# Side-chain changes in a minibinder against YbeY

The target is endoribonuclease YbeY from Chlamydiia bacterium.

Target sequence: MQVIVENDQHDLPIGVGSVEPLVRLVLEMEACRRDEVGIHFVTVEAISALHQEYFDDPTPTDCISFPADSPAPYRPLGDVFVCPQIALDYAREHQTDPYEEVTLYVVHGLLHLLGYGDQTEEEQTVMRQKEAEAMELLKKKKSLLQS

Starting binder sequence: MSAREELAEILFRILVRRLRHGVNIARLAEELRRPGGERLLEAVRRGDAEEVRRALAEDPDSSRAVLRAITRRPRSQ

Modelled complex:
Amino acid sequence: MQVIVENDQHDLPIGVGSVEPLVRLVLEMEACRRDEVGIHFVTVEAISALHQEYFDDPTPTDCISFPADSPAPYRPLGDVFVCPQIALDYAREHQTDPYEEVTLYVVHGLLHLLGYGDQTEEEQTVMRQKEAEAMELLKKKKSLLQS
Amino acid sequence: MSAREELAEILFRILVRRLRHGVNIARLAEELRRPGGERLLEAVRRGDAEEVRRALAEDPDSSRAVLRAITRRPRSQ
Repeated sequence: MQVIVENDQHDLPIGVGSVEPLVRLVLEMEACRRDEVGIHFVTVEAISALHQEYFDDPTPTDCISFPADSPAPYRPLGDVFVCPQIALDYAREHQTDPYEEVTLYVVHGLLHLLGYGDQTEEEQTVMRQKEAEAMELLKKKKSLLQS
Repeated sequence: MSAREELAEILFRILVRRLRHGVNIARLAEELRRPGGERLLEAVRRGDAEEVRRALAEDPDSSRAVLRAITRRPRSQ
């Protein structure tokens, strides 16, 4: 598994070396057997442009997931786009840790790539359970995102 | 750099990764089978990286085609 990390924003400092261990723990928890995954930290402007281009909706969002579909021998899982500015705004409003919040966005995006949905109430219940499991594992392993 | 230029560069990097492994080529060709899709498709076929970047930055239909080619069903939130 190759973990591609690209940081195209400076609103929240991201130690890019903290991303790969986090991703590997979540994917191992779910027994993922794909060859590649991409994690992209982007500006509000970039995620709004992405949202507009694919969803015809320019409103900013915390993350967007693009699951890959490949019949070839090389099987990417997909790419997750995360907006750390939204995590900062949320954390300031709720007086919580922005690094825990942005970690949750990466976890949420990875779970979407793995096929978990959140459209129905049942899907939402499963998604929240998997998020809690992943976050507990990451805290236990001291593998939340950090500067 | 504008938001469109930033998105174009990000999409370019993803596309290069996928094409190096022969992934998404058929889907990209399908998504570009429309009026105006020839620009990006021909640039990809000849390996003209600068023209690929320009097409992505200048043409929302090209950006949209790449997004559709790299994913089956995207999710936001």

All structures and binding effects described here are computed, and none is measured.

## Round 1: R4→Q and L7→G

Against the target, this variant is predicted to perform far worse than the starting design, which remains the reference, meaning the best design so far. In the binder's first helix, R4 forms a salt bridge with target E53, and L7 rests against target A49, L50 and E53. Neither replacement holds a steady contact. Losing a charge pair and a hydrophobic anchor together probably explains the drop, and glycine may also weaken the helix.

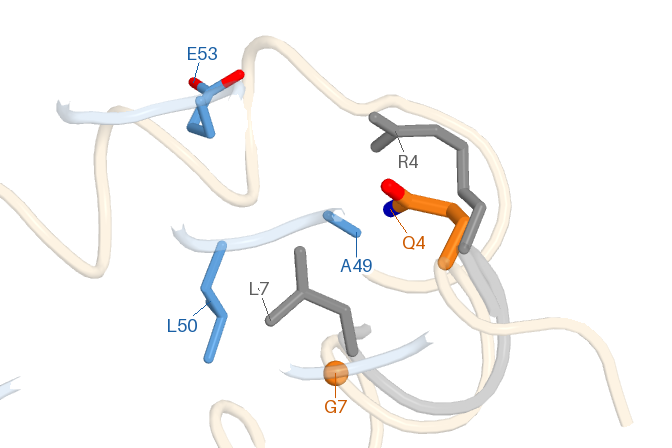
L7→G and R4→Q beside target A49, L50 and E53, with old side chains gray, new ones orange and target residues blue. Each close-up shows one of several predicted models, with close polar atoms joined by dashes; the description keeps to bonds found in a majority of the models.

## Round 2: H21→W and L67→V

These changes are predicted to be roughly neutral for binding, so the reference stays. W21 lies against target Y74, as histidine does. In the binder's fifth helix, the shorter V67 keeps target Y54 and F66 but no longer reaches L50. New hydrogen bonds from binder S63 to target Y54 may offset the lost packing.

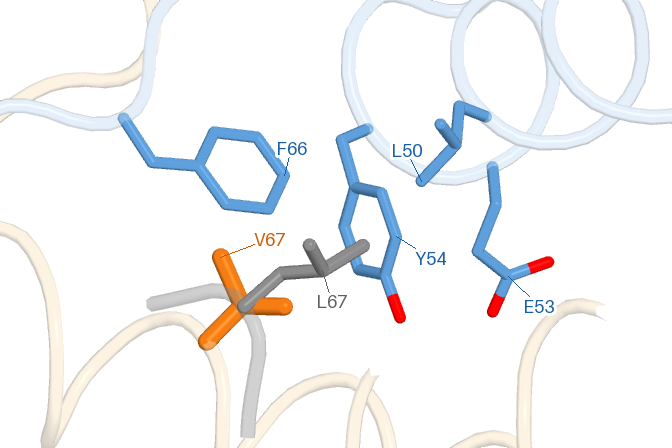
L67→V with target L50, E53, Y54 and F66.

## Round 3: T71→S and R72→S

Here predicted binding is stronger, and the variant becomes the reference. Both positions lie in the binder's tail, just past the fifth helix. S71 retains threonine's contacts with target F66 and P67, including a hydrogen bond to the P67 backbone, but leaves Y54. S72 gives up arginine's salt bridge to target D69 and its backbone bond to P67. Binder S63 gains a hydrogen bond to target E53, but the contacts, mostly losses, do not explain the improvement.

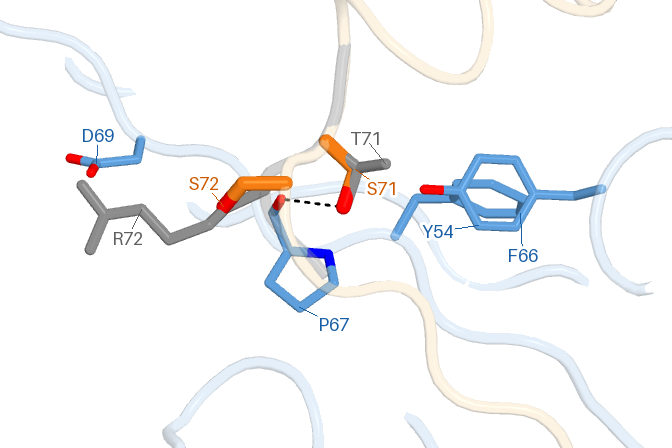
T71→S and R72→S with target Y54, F66, P67 and D69.

## Round 4: H21→I and L67→Y

This variant is expected to perform far worse than the reference. I21 touches target P76 as well as Y74, while binder V23 loses both. Y67 keeps leucine's contacts with target L50, Y54 and F66 but drops E53. Its hydroxyl may be costly to bury in this largely nonpolar patch, though either change could be responsible.

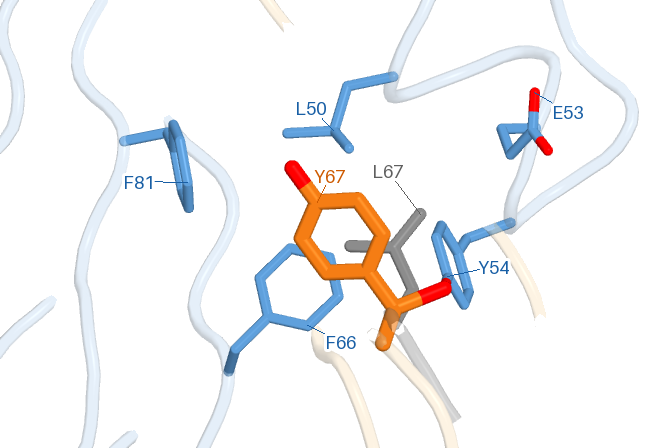
L67→Y with target L50, E53, Y54, F66 and F81.

## Round 5: R64→I and R75→E

The pair makes little difference to predicted binding and is not kept. I64, in the fifth helix, gives up the salt bridge to target E53 and only grazes that residue. In the tail, E75 preserves arginine's backbone hydrogen bond with target S65 and its packing against H112. Neither contact requires a positive charge, which may explain why reversal is tolerated.

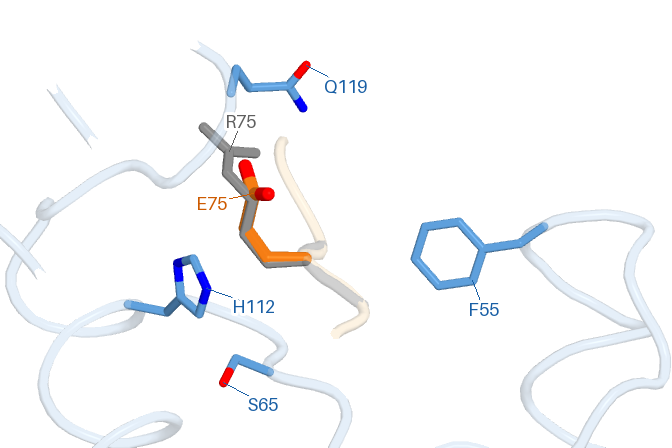
R75→E with target F55, S65, H112 and Q119.

## Round 6: R75→E and S76→R

Computed binding is on par with that of the reference, which stands. E75 still meets target H112, this time without the backbone bond to S65. R76 stays against target F55 but lacks serine's hydrogen bond to H51. The tail appears able to shed these bonds at little net cost.

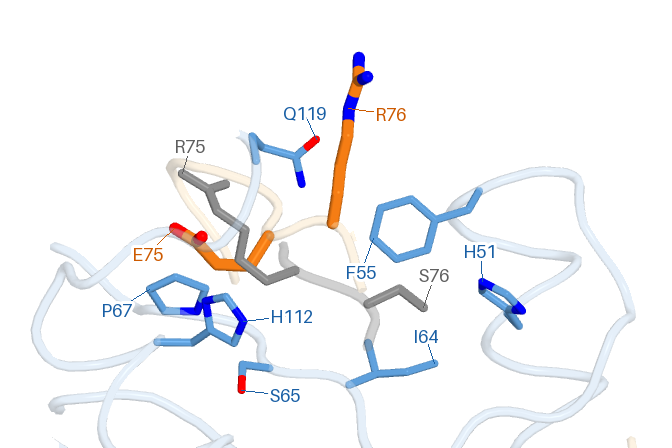
R75→E and S76→R with target H51, F55, S65, H112 and their neighbours.

## Round 7: A3→Q and P74→Y

The variant is predicted to perform worse than the reference. Q3 adds a hydrogen bond to the backbone of target E45 and reaches A49. Y74 keeps proline's contacts with target Y54, F55 and F66 and adds P67. Further along the tail, however, binder R75 leaves target H112 and binder Q77 loses its hydrogen bond to H108. The larger ring may gain contacts at its neighbours' expense.

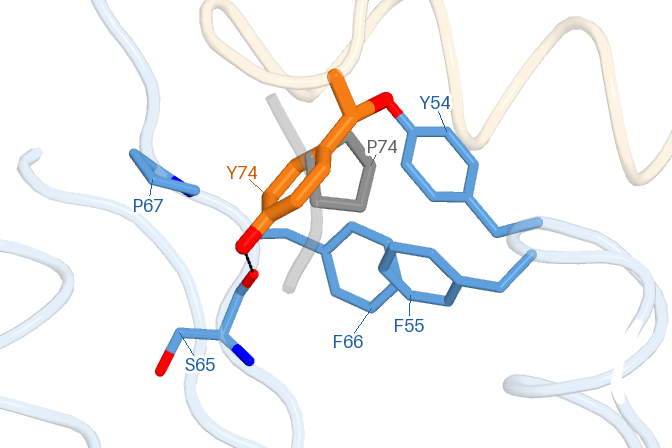
P74→Y with target Y54, F55, S65, F66 and P67, the old binder laid onto the new pose.

## Round 8: L67→F and R75→Q

Together these changes hurt predicted binding. F67 trades target E53 for F81 while keeping L50, Y54 and F66, and Q75 reproduces arginine's contacts. Elsewhere, binder R4 and S63 lose their polar links to target E53, and binder R68 leaves target Y54. These indirect losses may outweigh the added aromatic contact.

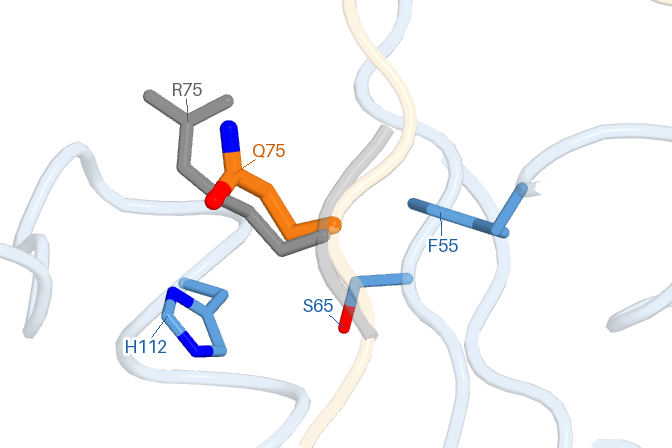
R75→Q with target F55, S65 and H112.

## Round 9: I10→Y and R73→Q

Modelled binding is weaker than that of the reference. I10, in the first helix, sits against target D8, H40 and F81. Tyrosine hydrogen-bonds to D8 and reaches V42 but leaves H40, while binder L7 and L67 lose target A49 and L50, respectively. Binder position 73 hardly meets the target with either side chain, so a poor fit of the tyrosine is the likelier cause.

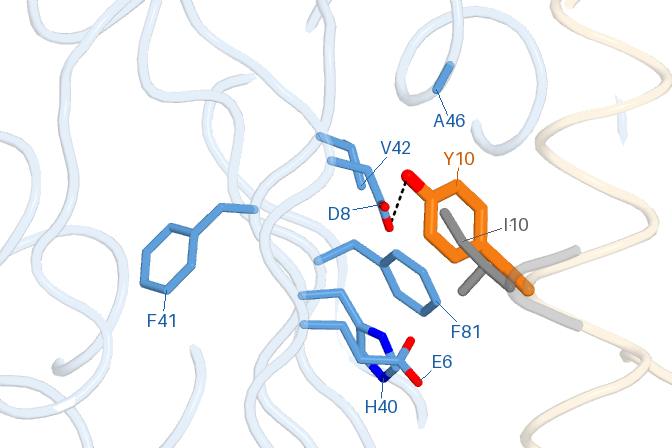
I10→Y among target residues including D8, H40, V42 and F81.

## Round 10: R64→I, L67→F and S76→R

This variant is predicted to outperform the reference and replaces it. I64 exchanges the salt bridge to target E53 for packing on E53 and Y54, plus a backbone hydrogen bond to Y54. F67 leaves target L50 and E53 and sits among the rings of Y54, F66 and F81. R76 keeps the hydrogen bond to target H51 and adds a salt bridge with D57. Binder R27 also pairs with target D69.

Each change has appeared earlier with a different partner and brought no gain, so the benefit seems to depend on the combination.

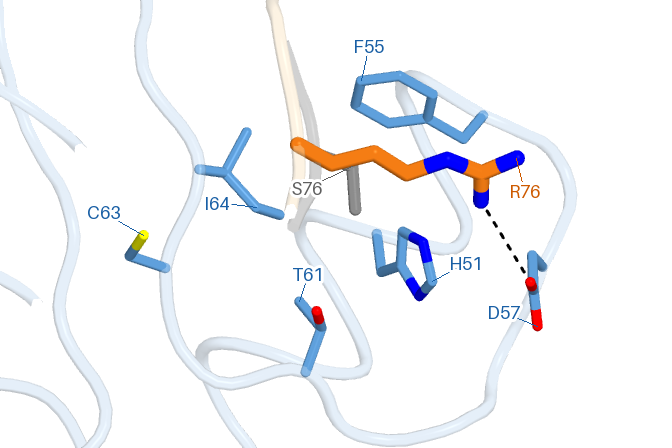
S76→R among target residues including H51, F55 and D57.

## Round 11: I10→E, F67→Y and P74→M

These changes are expected to hurt binding severely. E10 hydrogen-bonds to target H40 but brings a negative charge close to target E6 and D8, where isoleucine simply packs against D8. Y67 adds target L50 and M74 adds target Y54, yet the bridge from binder R27 to target D69 disappears. Charge repulsion is a plausible cause, as is burying the hydroxyl of Y67.

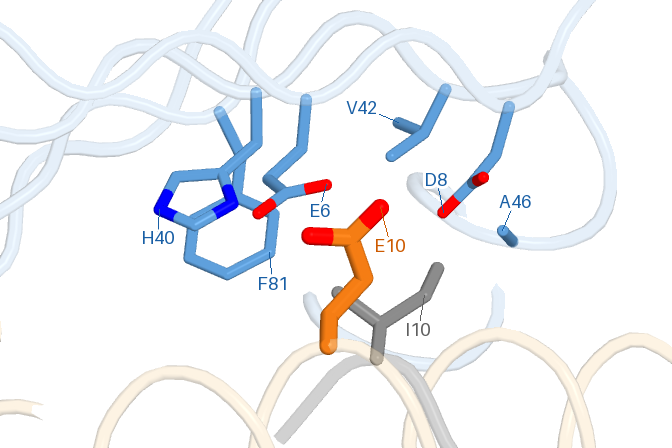
I10→E among target residues including E6, D8, H40 and F81.

## Round 12: I10→L and R27→D

Predicted binding is far weaker than that of the reference. L10 keeps target D8 and adds V42, but binder L11 and F67 both lose target F81. In the second helix, D27 cannot replace arginine's salt bridge to target D69. Charge reversal and disturbed packing may both contribute.

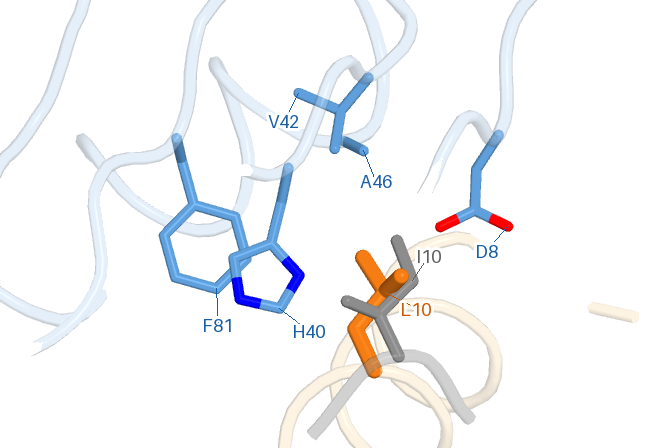
I10→L with target D8, H40, V42, A46 and F81.

## Round 13: I70→H and S71→V

The variant is computed to perform far worse than the reference. At the end of the fifth helix, I70 shares a backbone hydrogen bond with target D69, whereas H70 makes no lasting contact. V71 touches target F66, as serine does. The bridge from binder R27 to D69 and the contacts of binder L11 and F67 with target F81 also vanish, suggesting that this junction positions other parts of the interface.

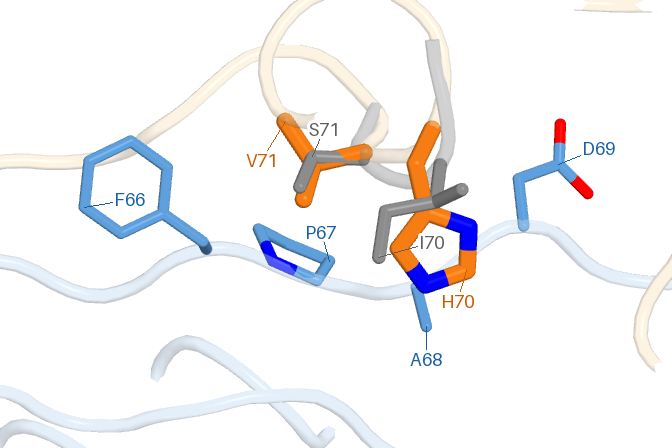
I70→H and S71→V with target F66, P67, A68 and D69.

## Round 14: A69→G and S72→A

The pair sharply weakens predicted binding, and the binder shifts on the target. Binder position 69 makes only glancing contact before and after. In the reference, S72 hydrogen-bonds to the backbone of target P67, whereas A72 lies against target F55 instead. A more flexible helix end and the missing hydroxyl may together let the tail slip.

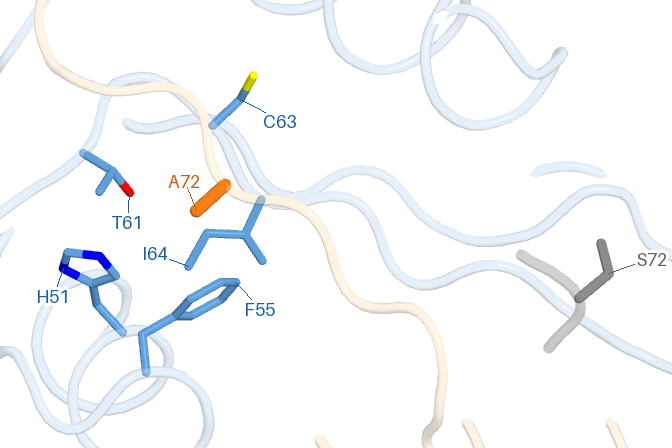
S72→A with target H51, F55, T61, C63 and I64, the old binder laid onto the new pose.

## Round 15: L7→M, F67→L and Q77→L

Binding is modelled as far weaker than that of the reference. M7 adds target E53 to leucine's contacts, and L67 regains target L50 but loses F81. L77 keeps its backbone bond with target C63 but cannot form glutamine's hydrogen bond to H108. Binder R27 also loses target D69. Reduced aromatic packing and lost polar links could each contribute.

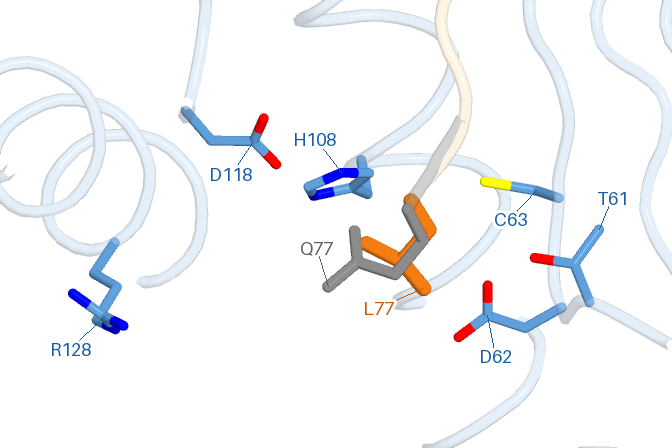
Q77→L among target residues including D62, C63 and H108.

## Round 16: R39→E and P74→N

This variant is predicted to perform better than the reference and takes its place. Position 39, in the binder's third helix, has no steady target contact as either residue. N74 gives up proline's packing on target F55 and F66 and only brushes P67.

The tail slides along by about one residue: R75 now covers target Y54, F55 and F66, R76 takes over S65 and H112, and Q77 meets H51. Removing proline's backbone constraint may permit this, although neither change is tested alone.

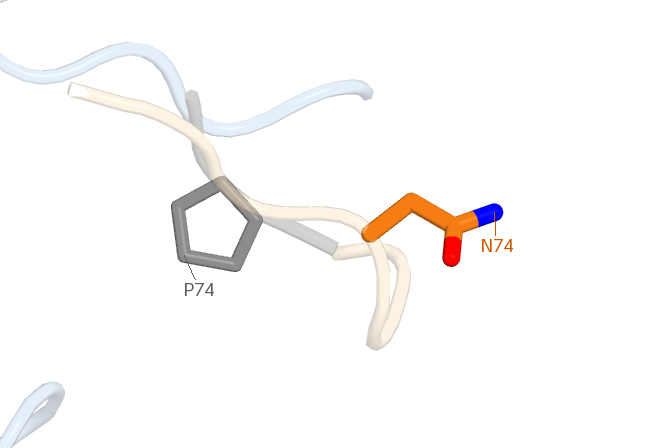
P74→N with the old binder laid onto the new pose and no target residue close enough to be drawn.

## What the predictions favor

The best design comes from round 16 and carries R39→E, R64→I, L67→F, T71→S, R72→S, P74→N and S76→R. It is predicted to bind far better than the starting design, with a confidently modelled interface.

Final binder sequence: MSAREELAEILFRILVRRLRHGVNIARLAEELRRPGGEELLEAVRRGDAEEVRRALAEDPDSSIAVFRAISSRNRRQ

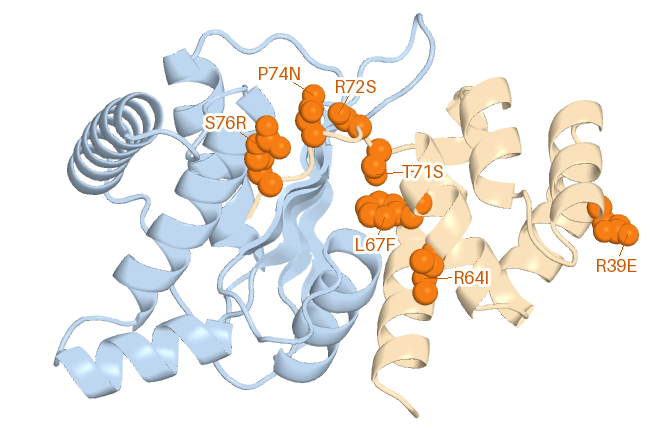
The final complex, with the target pale blue, the binder pale orange and side chains that differ from the start as orange spheres.

The predictions favor a first helix with aliphatic anchors: binder L7 on target A49 and L50, I10 beside target D8, and I14 on target H40 and F81. Around them, arginines meet the target's acidic surface. Binder R4 pairs with E53, R13 with E6 and D8, R17 and R18 with E36, and R27 with D69. Of these anchors and arginines, positions 13, 14, 17 and 18 are supported by contacts alone.

Against target Y54, F66 and F81, the favored side chain is binder F67, provided it comes with I64 and R76. Beyond it, the predictions favor I70, serines at 71 and 72, and a tail that forms backbone hydrogen bonds with target S65 and P67, with a polar Q77 at its tip.

Changes to avoid, each seen only alongside others, are glycine at binder 7 or 69, acidic residues at 10 or 27, tyrosine or leucine at 10, tyrosine at 67, and tyrosine or methionine at 74. Extra contacts at a changed residue often come with losses elsewhere, so each change is best judged across the whole interface.